A minibinder for a Bacillota N-acetyltransferase domain-containing protein

A cysteine on a helix, lying beside the N-terminal strand, marks this site on an N-acetyltransferase domain-containing protein from Bacillota. Around it are nonpolar side chains and a rim of acidic and basic ones. All structures and binding outcomes described here come from computational prediction, not from measurement.

Target sequence: MAETIVPITFDKMEQCIELYINVFNSEPWNETWTYQTAKERLTDLLQTPKFLGFLLYENGNLIGFIAGNSKKTYKGLTFYLAELCVNNQIQGKGYGSKLLLCLEDELKKRDIQSLYLLTANGGLAEAFYLKNGYSKNDNRIVMKKILF

Starting binder, 93 residues: SDIERADELIEKLAKGEYLSDKEASELARIMKKYKDPELFINMFRRRMAKEGIKLIKGSIRFEPDYVLITLDVILPKGEPMPVYIFLYILPDN

This is the structural model for those sequences.
Amino acid sequence: MAETIVPITFDKMEQCIELYINVFNSEPWNETWTYQTAKERLTDLLQTPKFLGFLLYENGNLIGFIAGNSKKTYKGLTFYLAELCVNNQIQGKGYGSKLLLCLEDELKKRDIQSLYLLTANGGLAEAFYLKNGYSKNDNRIVMKKILF
Amino acid sequence: SDIERADELIEKLAKGEYLSDKEASELARIMKKYKDPELFINMFRRRMAKEGIKLIKGSIRFEPDYVLITLDVILPKGEPMPVYIFLYILPDN
């Protein structure tokens, strides 16, 4: 089996959109992405300053992708992991962990010492990140205000 | 020979073709047998150059069940980019 991880390029965006919709509109997320909303989301992400993302291919098929952007802070650069999307019909092969490993390796090469993400509390996604060495940040919270 | 076979398989990778499970395992086994990263990285460099891809730096990591090839390349119209190739070794019968 040969697996290849390469940076995201614009010409691969259609494949990413299709995968994104199929994954996040299915269990356990059950979201309601359309082609238009998913395209806008991923295009905005790709066009974000300091964007970095990777595609995972197996035998020529797109299996997953990871994407985010670096942010300047008072302590240097940190990375916001915005999306991790893996084909949910293929379990137990560690695809998500491989994408994380390659992203983290590239971030280290760029002297980016940390990364962060937002994920659902208490679910499979949290368990996945904990297993991959991430920890909950008890010093920060997300504050929300509904405006209409 | 092993070297000629590895060169053929690396040519397929350099052209953007995928390897079958048997081909990936075969290349990984050859690489582990010789344990000479420079030999195989030079094959990548030559074959990628024919496709207009400049190999800046490469490395090979040998694991029990797979070989990881890391390549820093420049595509014909692209920025420098990393490529990670995992070649899994099929178990013996």

The binder's third strand pairs with the target's N-terminal strand: binder Tyr84, Phe86 and Tyr88 form backbone hydrogen bonds with target Ile5, Glu3 and Met1, respectively. The first two rings also rest against the cysteine, Cys102. Each trial modifies the best design so far, called the current lead, and is compared with it.

1. Ile89Pro is expected to enhance affinity and is carried forward. Neither residue makes a lasting target contact from this loop just beyond the pairing strand, so contacts do not explain the gain. Proline may help by restricting the backbone.

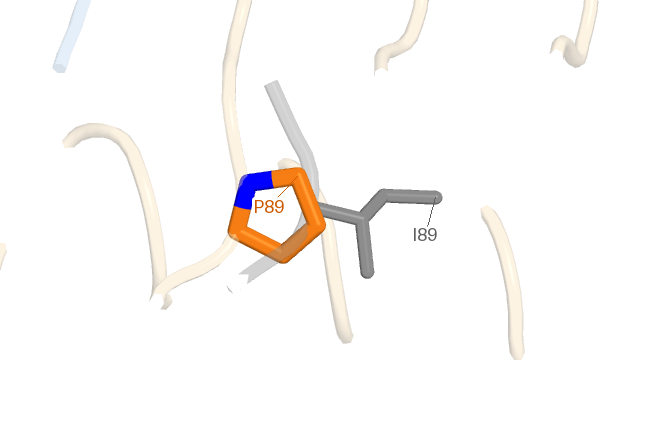
Ile89Pro, with the old side chain gray and the new one orange; target residues, blue in other close-ups, are too distant to appear. Each close-up shows one of several predicted models, with close polar atoms joined by dashes; a bond that most other predictions lack is treated as absent in the text.

2. Tyr84Phe is predicted to be harmless but no improvement, leaving the current lead in place. Removing the hydroxyl costs a hydrogen bond to target Asp105, while the ring keeps Ile5 and Cys102 and adds Phe54. The extra nonpolar contact may offset the loss.

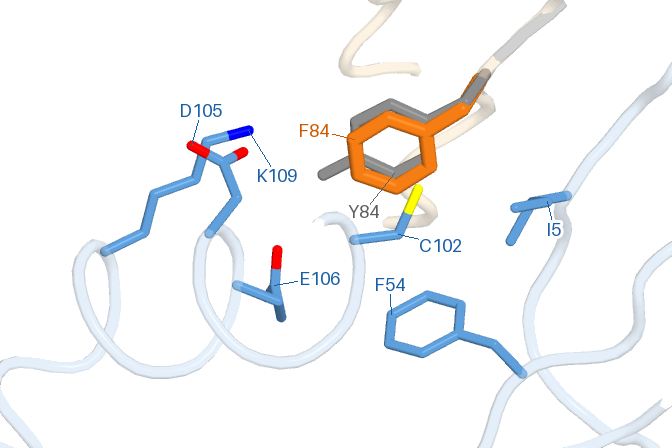
Tyr84Phe with target Ile5, Phe54, Cys102 and Asp105.

3. Phe86Tyr leaves expected affinity about the same and is not kept. The ring stays on target Glu3 but trades Ile5 for Lys98. Elsewhere, binder Met81 gains target Leu52 and Phe54, while binder Pro82 loses target Pro7 and binder Tyr84 loses its bond to Asp105, plausibly an even exchange.

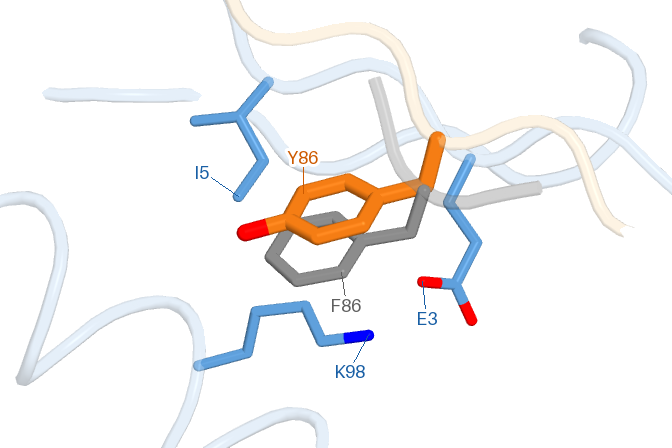
Phe86Tyr with target Glu3, Ile5 and Lys98.

4. Tyr84Ser is expected to reduce affinity and is dropped. The backbone bond to target Ile5 survives, but the side-chain packing against Ile5 and Cys102 disappears. Serine is probably too short to cover this patch.

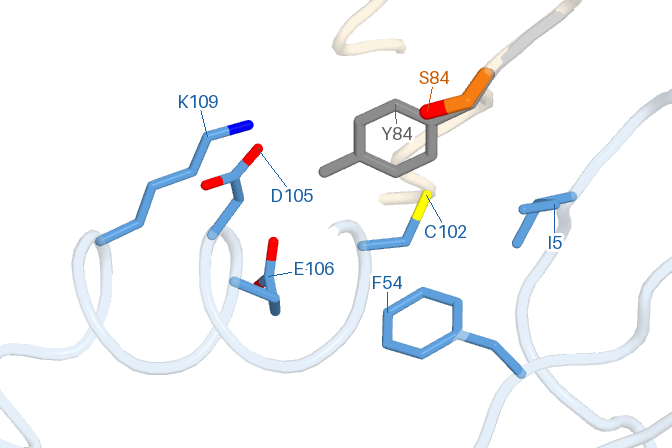
Tyr84Ser with target Ile5, Phe54, Cys102 and Asp105.

5. Asp21Leu/Leu87Lys is predicted to be very harmful and is discarded. In the current lead, Asp21 on the second helix touches target Met1 and hydrogen-bonds to Asn59, while Leu87 on the pairing strand rests against target Ala2. The variant cannot be placed reliably on the target, and either substitution could be responsible.

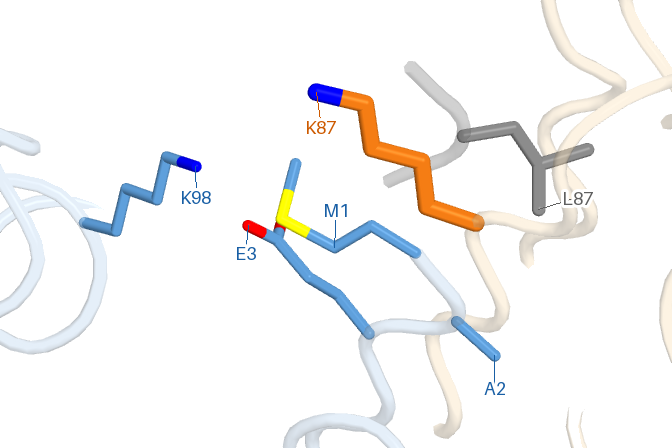
Leu87Lys with target Met1, Ala2, Glu3 and Lys98.

6. Tyr18Asn/Leu87Ala is predicted to be neutral, so the current lead stands. Binder Tyr18 lies in a loop against target Asn59 and Gly60, which asparagine only grazes. Binder Ala87 gives up target Ala2 and just brushes Met1. Neither large side chain appears essential.

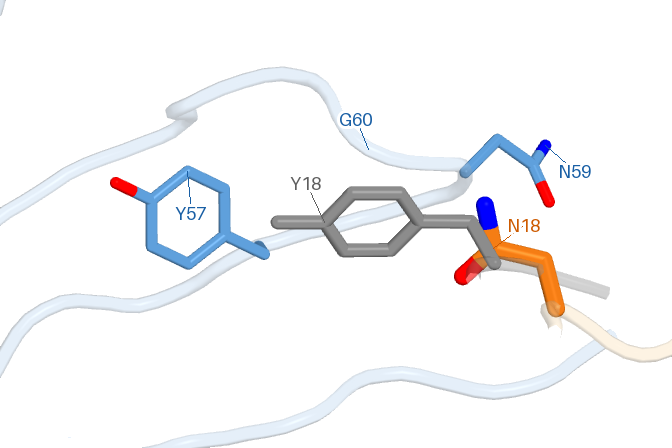
Tyr18Asn with target Tyr57, Asn59 and Gly60.

7. With Asp21Tyr, affinity is expected to fall, and aspartate stays. Tyrosine remains against target Met1 and adds a backbone hydrogen bond to it, but loses the bond to Asn59. A small hydrogen-bond acceptor may suit this spot better than a bulky ring.

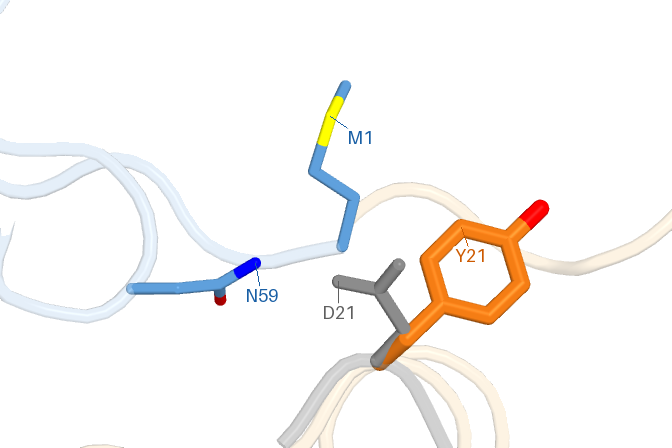
Asp21Tyr with target Met1 and Asn59.

8. Tyr18Gln makes little difference to predicted affinity and is not adopted. Glutamine preserves contact with target Asn59 and Gly60 and hydrogen-bonds to the Gly60 backbone, while binder Tyr84 gains a bond to the backbone of target Cys102. Such bonds may do little more than replace those made with water.

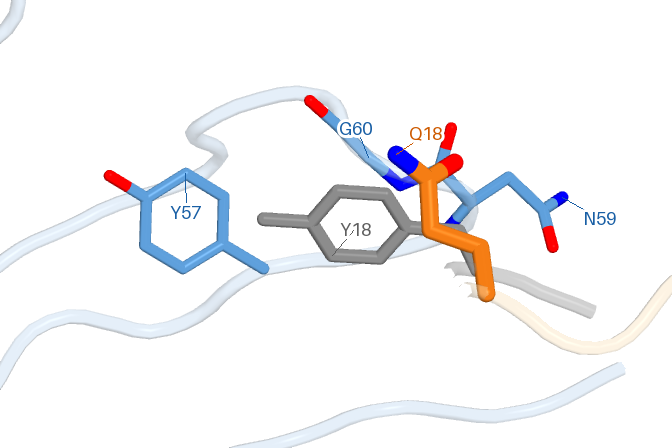
Tyr18Gln with target Tyr57, Asn59 and Gly60.

9. Val83Gln/Tyr88Arg is predicted to be harmful and is set aside. On the pairing strand, Gln83 meets target Val6 as valine does. Arg88 keeps the backbone bond to target Met1 but loses tyrosine's packing against Met1 and Glu3 and its hydrogen bonds to Glu3 and Lys98. Binder Tyr84 gains packing against target Asp105. This trial alone cannot apportion the cost.

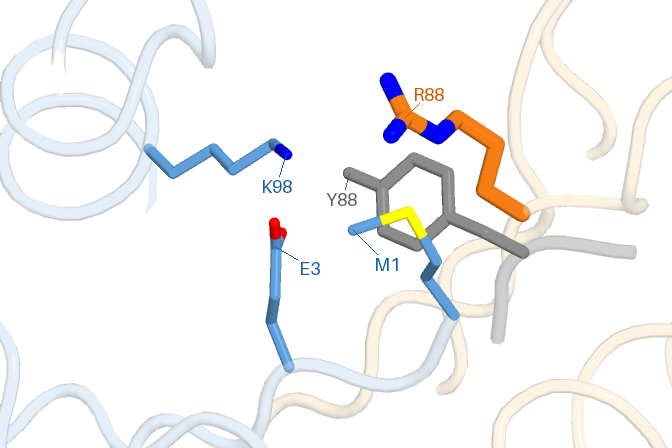
Tyr88Arg with target Met1, Glu3 and Lys98.

10. Tyr84Glu/Ile85Asn is expected to reduce affinity sharply and is rejected. No dependable bound arrangement emerges. Glutamate would replace the ring on target Ile5 and Cys102 with a negative charge near Asp105, and asparagine replaces a nonpolar strand residue that only skims target Glu3 and Thr4. Either or both could matter.

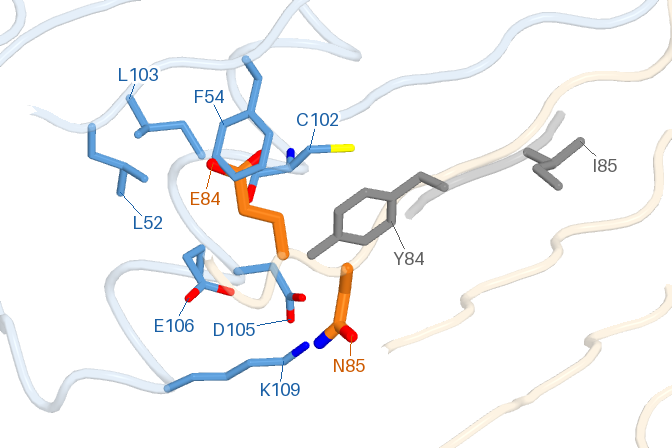
Tyr84Glu/Ile85Asn laid onto the earlier design's pose, with target Phe54, Cys102, Asp105 and Glu106.

11. Ile85Lys alone is predicted to be severely harmful, and isoleucine remains. Again the binder has no trustworthy placement. Its light contact with target Glu3 and Thr4 through Ile85 hardly explains so large an effect; isoleucine may instead support the binder's own fold and hold the strand in position.

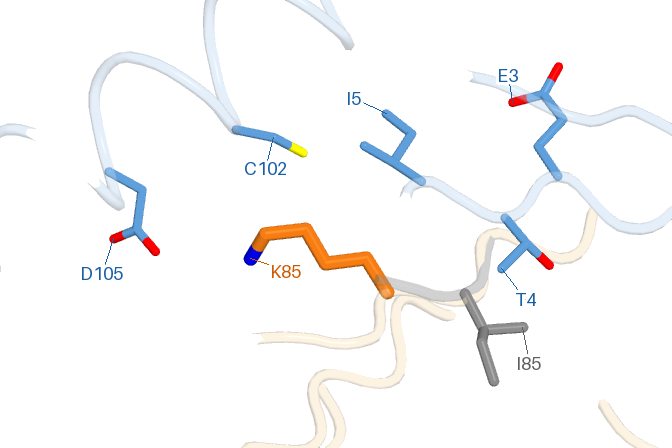
Ile85Lys laid onto the earlier design's pose, with target Glu3, Thr4 and Ile5.

12. Tyr88Arg by itself is predicted to be harmless, without displacing the current lead. Arginine keeps both contacts with target Met1 and replaces tyrosine's side-chain hydrogen bonds with a salt bridge to Glu3, perhaps offset by repulsion from Lys98. The loss in trial 9 therefore seems to involve Val83Gln, alone or in combination.

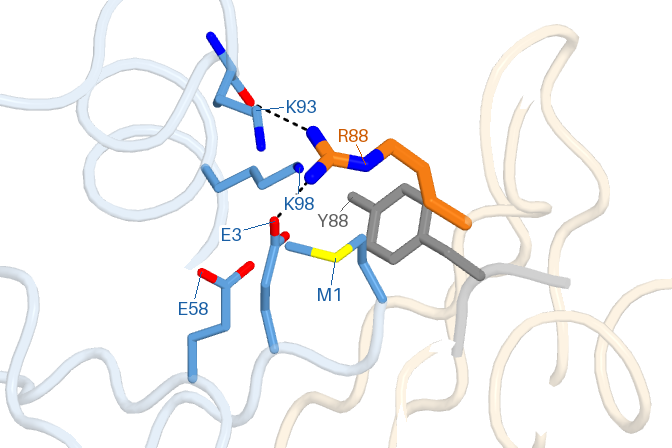
Tyr88Arg with target Met1, Glu3, Glu58, Lys93 and Lys98.

13. Pro82Val is expected to reduce affinity and is not retained. Proline, early in the pairing strand, nestles against target Pro7 and Phe54, whereas valine reaches only Phe54. The compact ring probably fits Pro7 better.

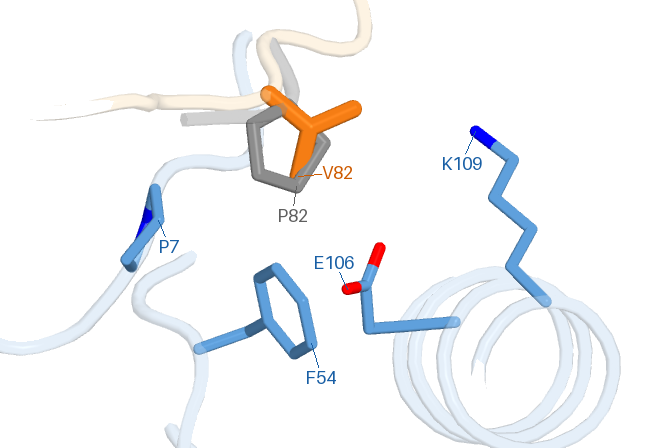
Pro82Val with target Pro7, Phe54, Glu106 and Lys109.

14. Tyr84Lys leaves predicted affinity essentially level, and the current lead is unchanged. Lysine loses side-chain contact with target Ile5 but lies along Cys102 and Asp105, forming a salt bridge with the latter. Its long hydrocarbon stem and charged tip may supply compensation that serine cannot.

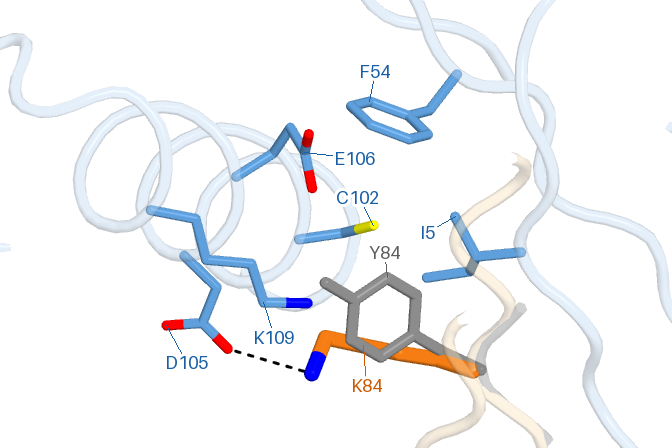
Tyr84Lys with target Ile5, Cys102 and Asp105.

15. For Pro82Lys/Tyr84Phe, a large drop in affinity is expected, and the pair is discarded. Lys82 abandons target Pro7 and Phe54 for salt bridges with Asp105 and Glu106, close to the like charge of Lys109. Phe84 packs as in trial 2, and binder Phe86 and Tyr88 gain packing against target Leu101 and Lys98, respectively. Since Tyr84Phe alone is neutral, Lys82 is the likely cause, its salt bridges apparently a poor exchange for proline's fit.

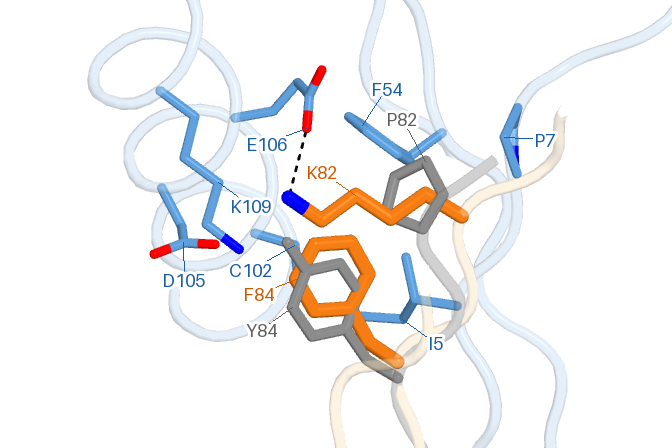
Pro82Lys/Tyr84Phe with target Pro7, Phe54, Cys102, Asp105, Glu106 and Lys109.

16. Glu26Thr/Tyr84Trp is predicted to be helpful, and both substitutions join Pro89 in the current lead. Tryptophan gives up the hydrogen bond to target Asp105 but spans Ile5, Cys102 and now Phe54. Position 26, on the binder's second helix, has no stable target contact before or after. Broader nonpolar coverage is a plausible explanation, but neither substitution is tested alone.

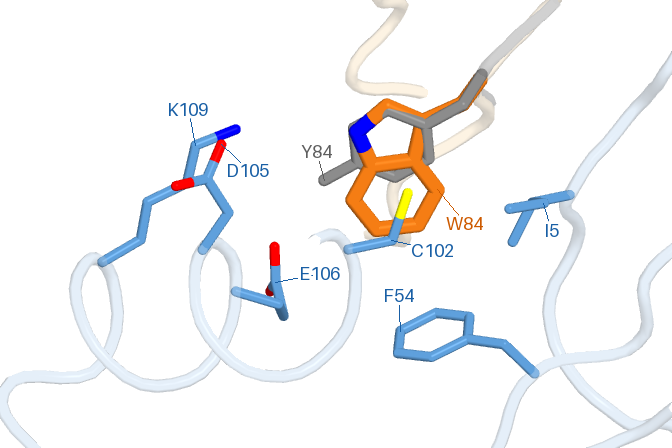
Tyr84Trp with target Ile5, Phe54, Cys102 and Asp105.

17. Tyr88Asp is expected to enhance affinity and enters the current lead. Aspartate holds on to target Met1 and exchanges tyrosine's side-chain hydrogen bonds for a salt bridge with Lys98, despite the nearby negative Glu3. Binder Tyr66 and Trp84 gain contact with target Lys98 and Glu106, respectively, while binder Asp21 loses its bond to target Asn59 and binder Pro82 leaves target Phe54 and Glu106. Given arginine's neutral result, Lys98 may be the better charge partner, though the wider shifts could also contribute.

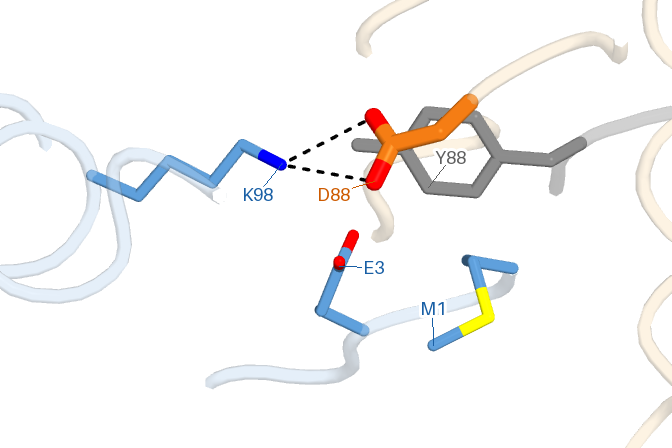
Tyr88Asp with target Met1, Glu3 and Lys98.

18. Pro82Leu is predicted to be harmful, so proline stays. Close packing against target Pro7 gives way to glancing contacts with Ile5, Val6, Pro7 and Glu106. Binder Met81 and Phe86 gain target Val6 and Leu101, but the Tyr66 and Trp84 contacts acquired in trial 17 vanish, as does a salt bridge from binder Asp72 to target Lys109. Leucine seems to unsettle the surrounding interface.

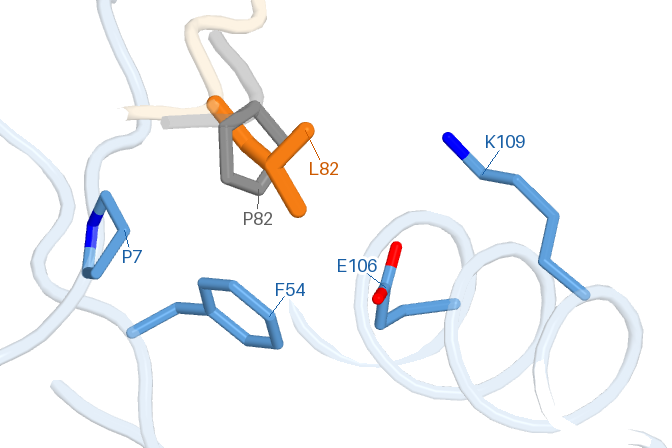
Pro82Leu with target Pro7, Phe54, Glu106 and Lys109.

The best design overall is that of trial 17, carrying Glu26Thr/Tyr84Trp/Tyr88Asp/Ile89Pro. It is predicted to bind far better than the starting design, and its interface is modelled with confidence.

Final sequence: SDIERADELIEKLAKGEYLSDKEASTLARIMKKYKDPELFINMFRRRMAKEGIKLIKGSIRFEPDYVLITLDVILPKGEPMPVWIFLDPLPDN

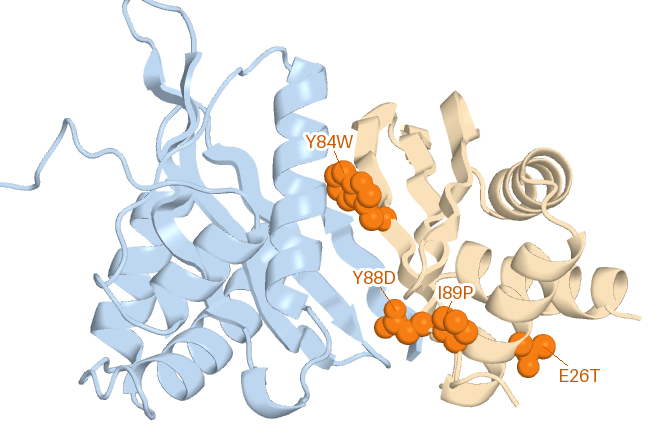
The final complex, with the target pale blue, the binder pale orange and the side chains that differ from the start as orange spheres.

Against this target, the predictions favor a binder strand whose positions 84, 86 and 88 pair with the backbone of target Ile5, Glu3 and Met1. Position 84 suits a side chain long enough to cover target Cys102: tryptophan appears in the best design, while tyrosine, phenylalanine and lysine perform about equally. Phenylalanine or tyrosine serves at 86, and aspartate is preferred at 88, beside target Lys98. Proline is favored both at 82, against target Pro7, and at 89, just past the strand. Binder position 18 is tolerant, and 87 appears to accept alanine.

The predictions also favor keeping binder Asp21, Ile85 and, less certainly, Val83. They argue against serine at 84, lysine at 85, tyrosine at 21 and every tested replacement for Pro82, as well as the pairs Asp21Leu/Leu87Lys and Tyr84Glu/Ile85Asn. An added hydrogen bond or salt bridge does not by itself promise higher predicted affinity, particularly when it comes at the expense of close packing.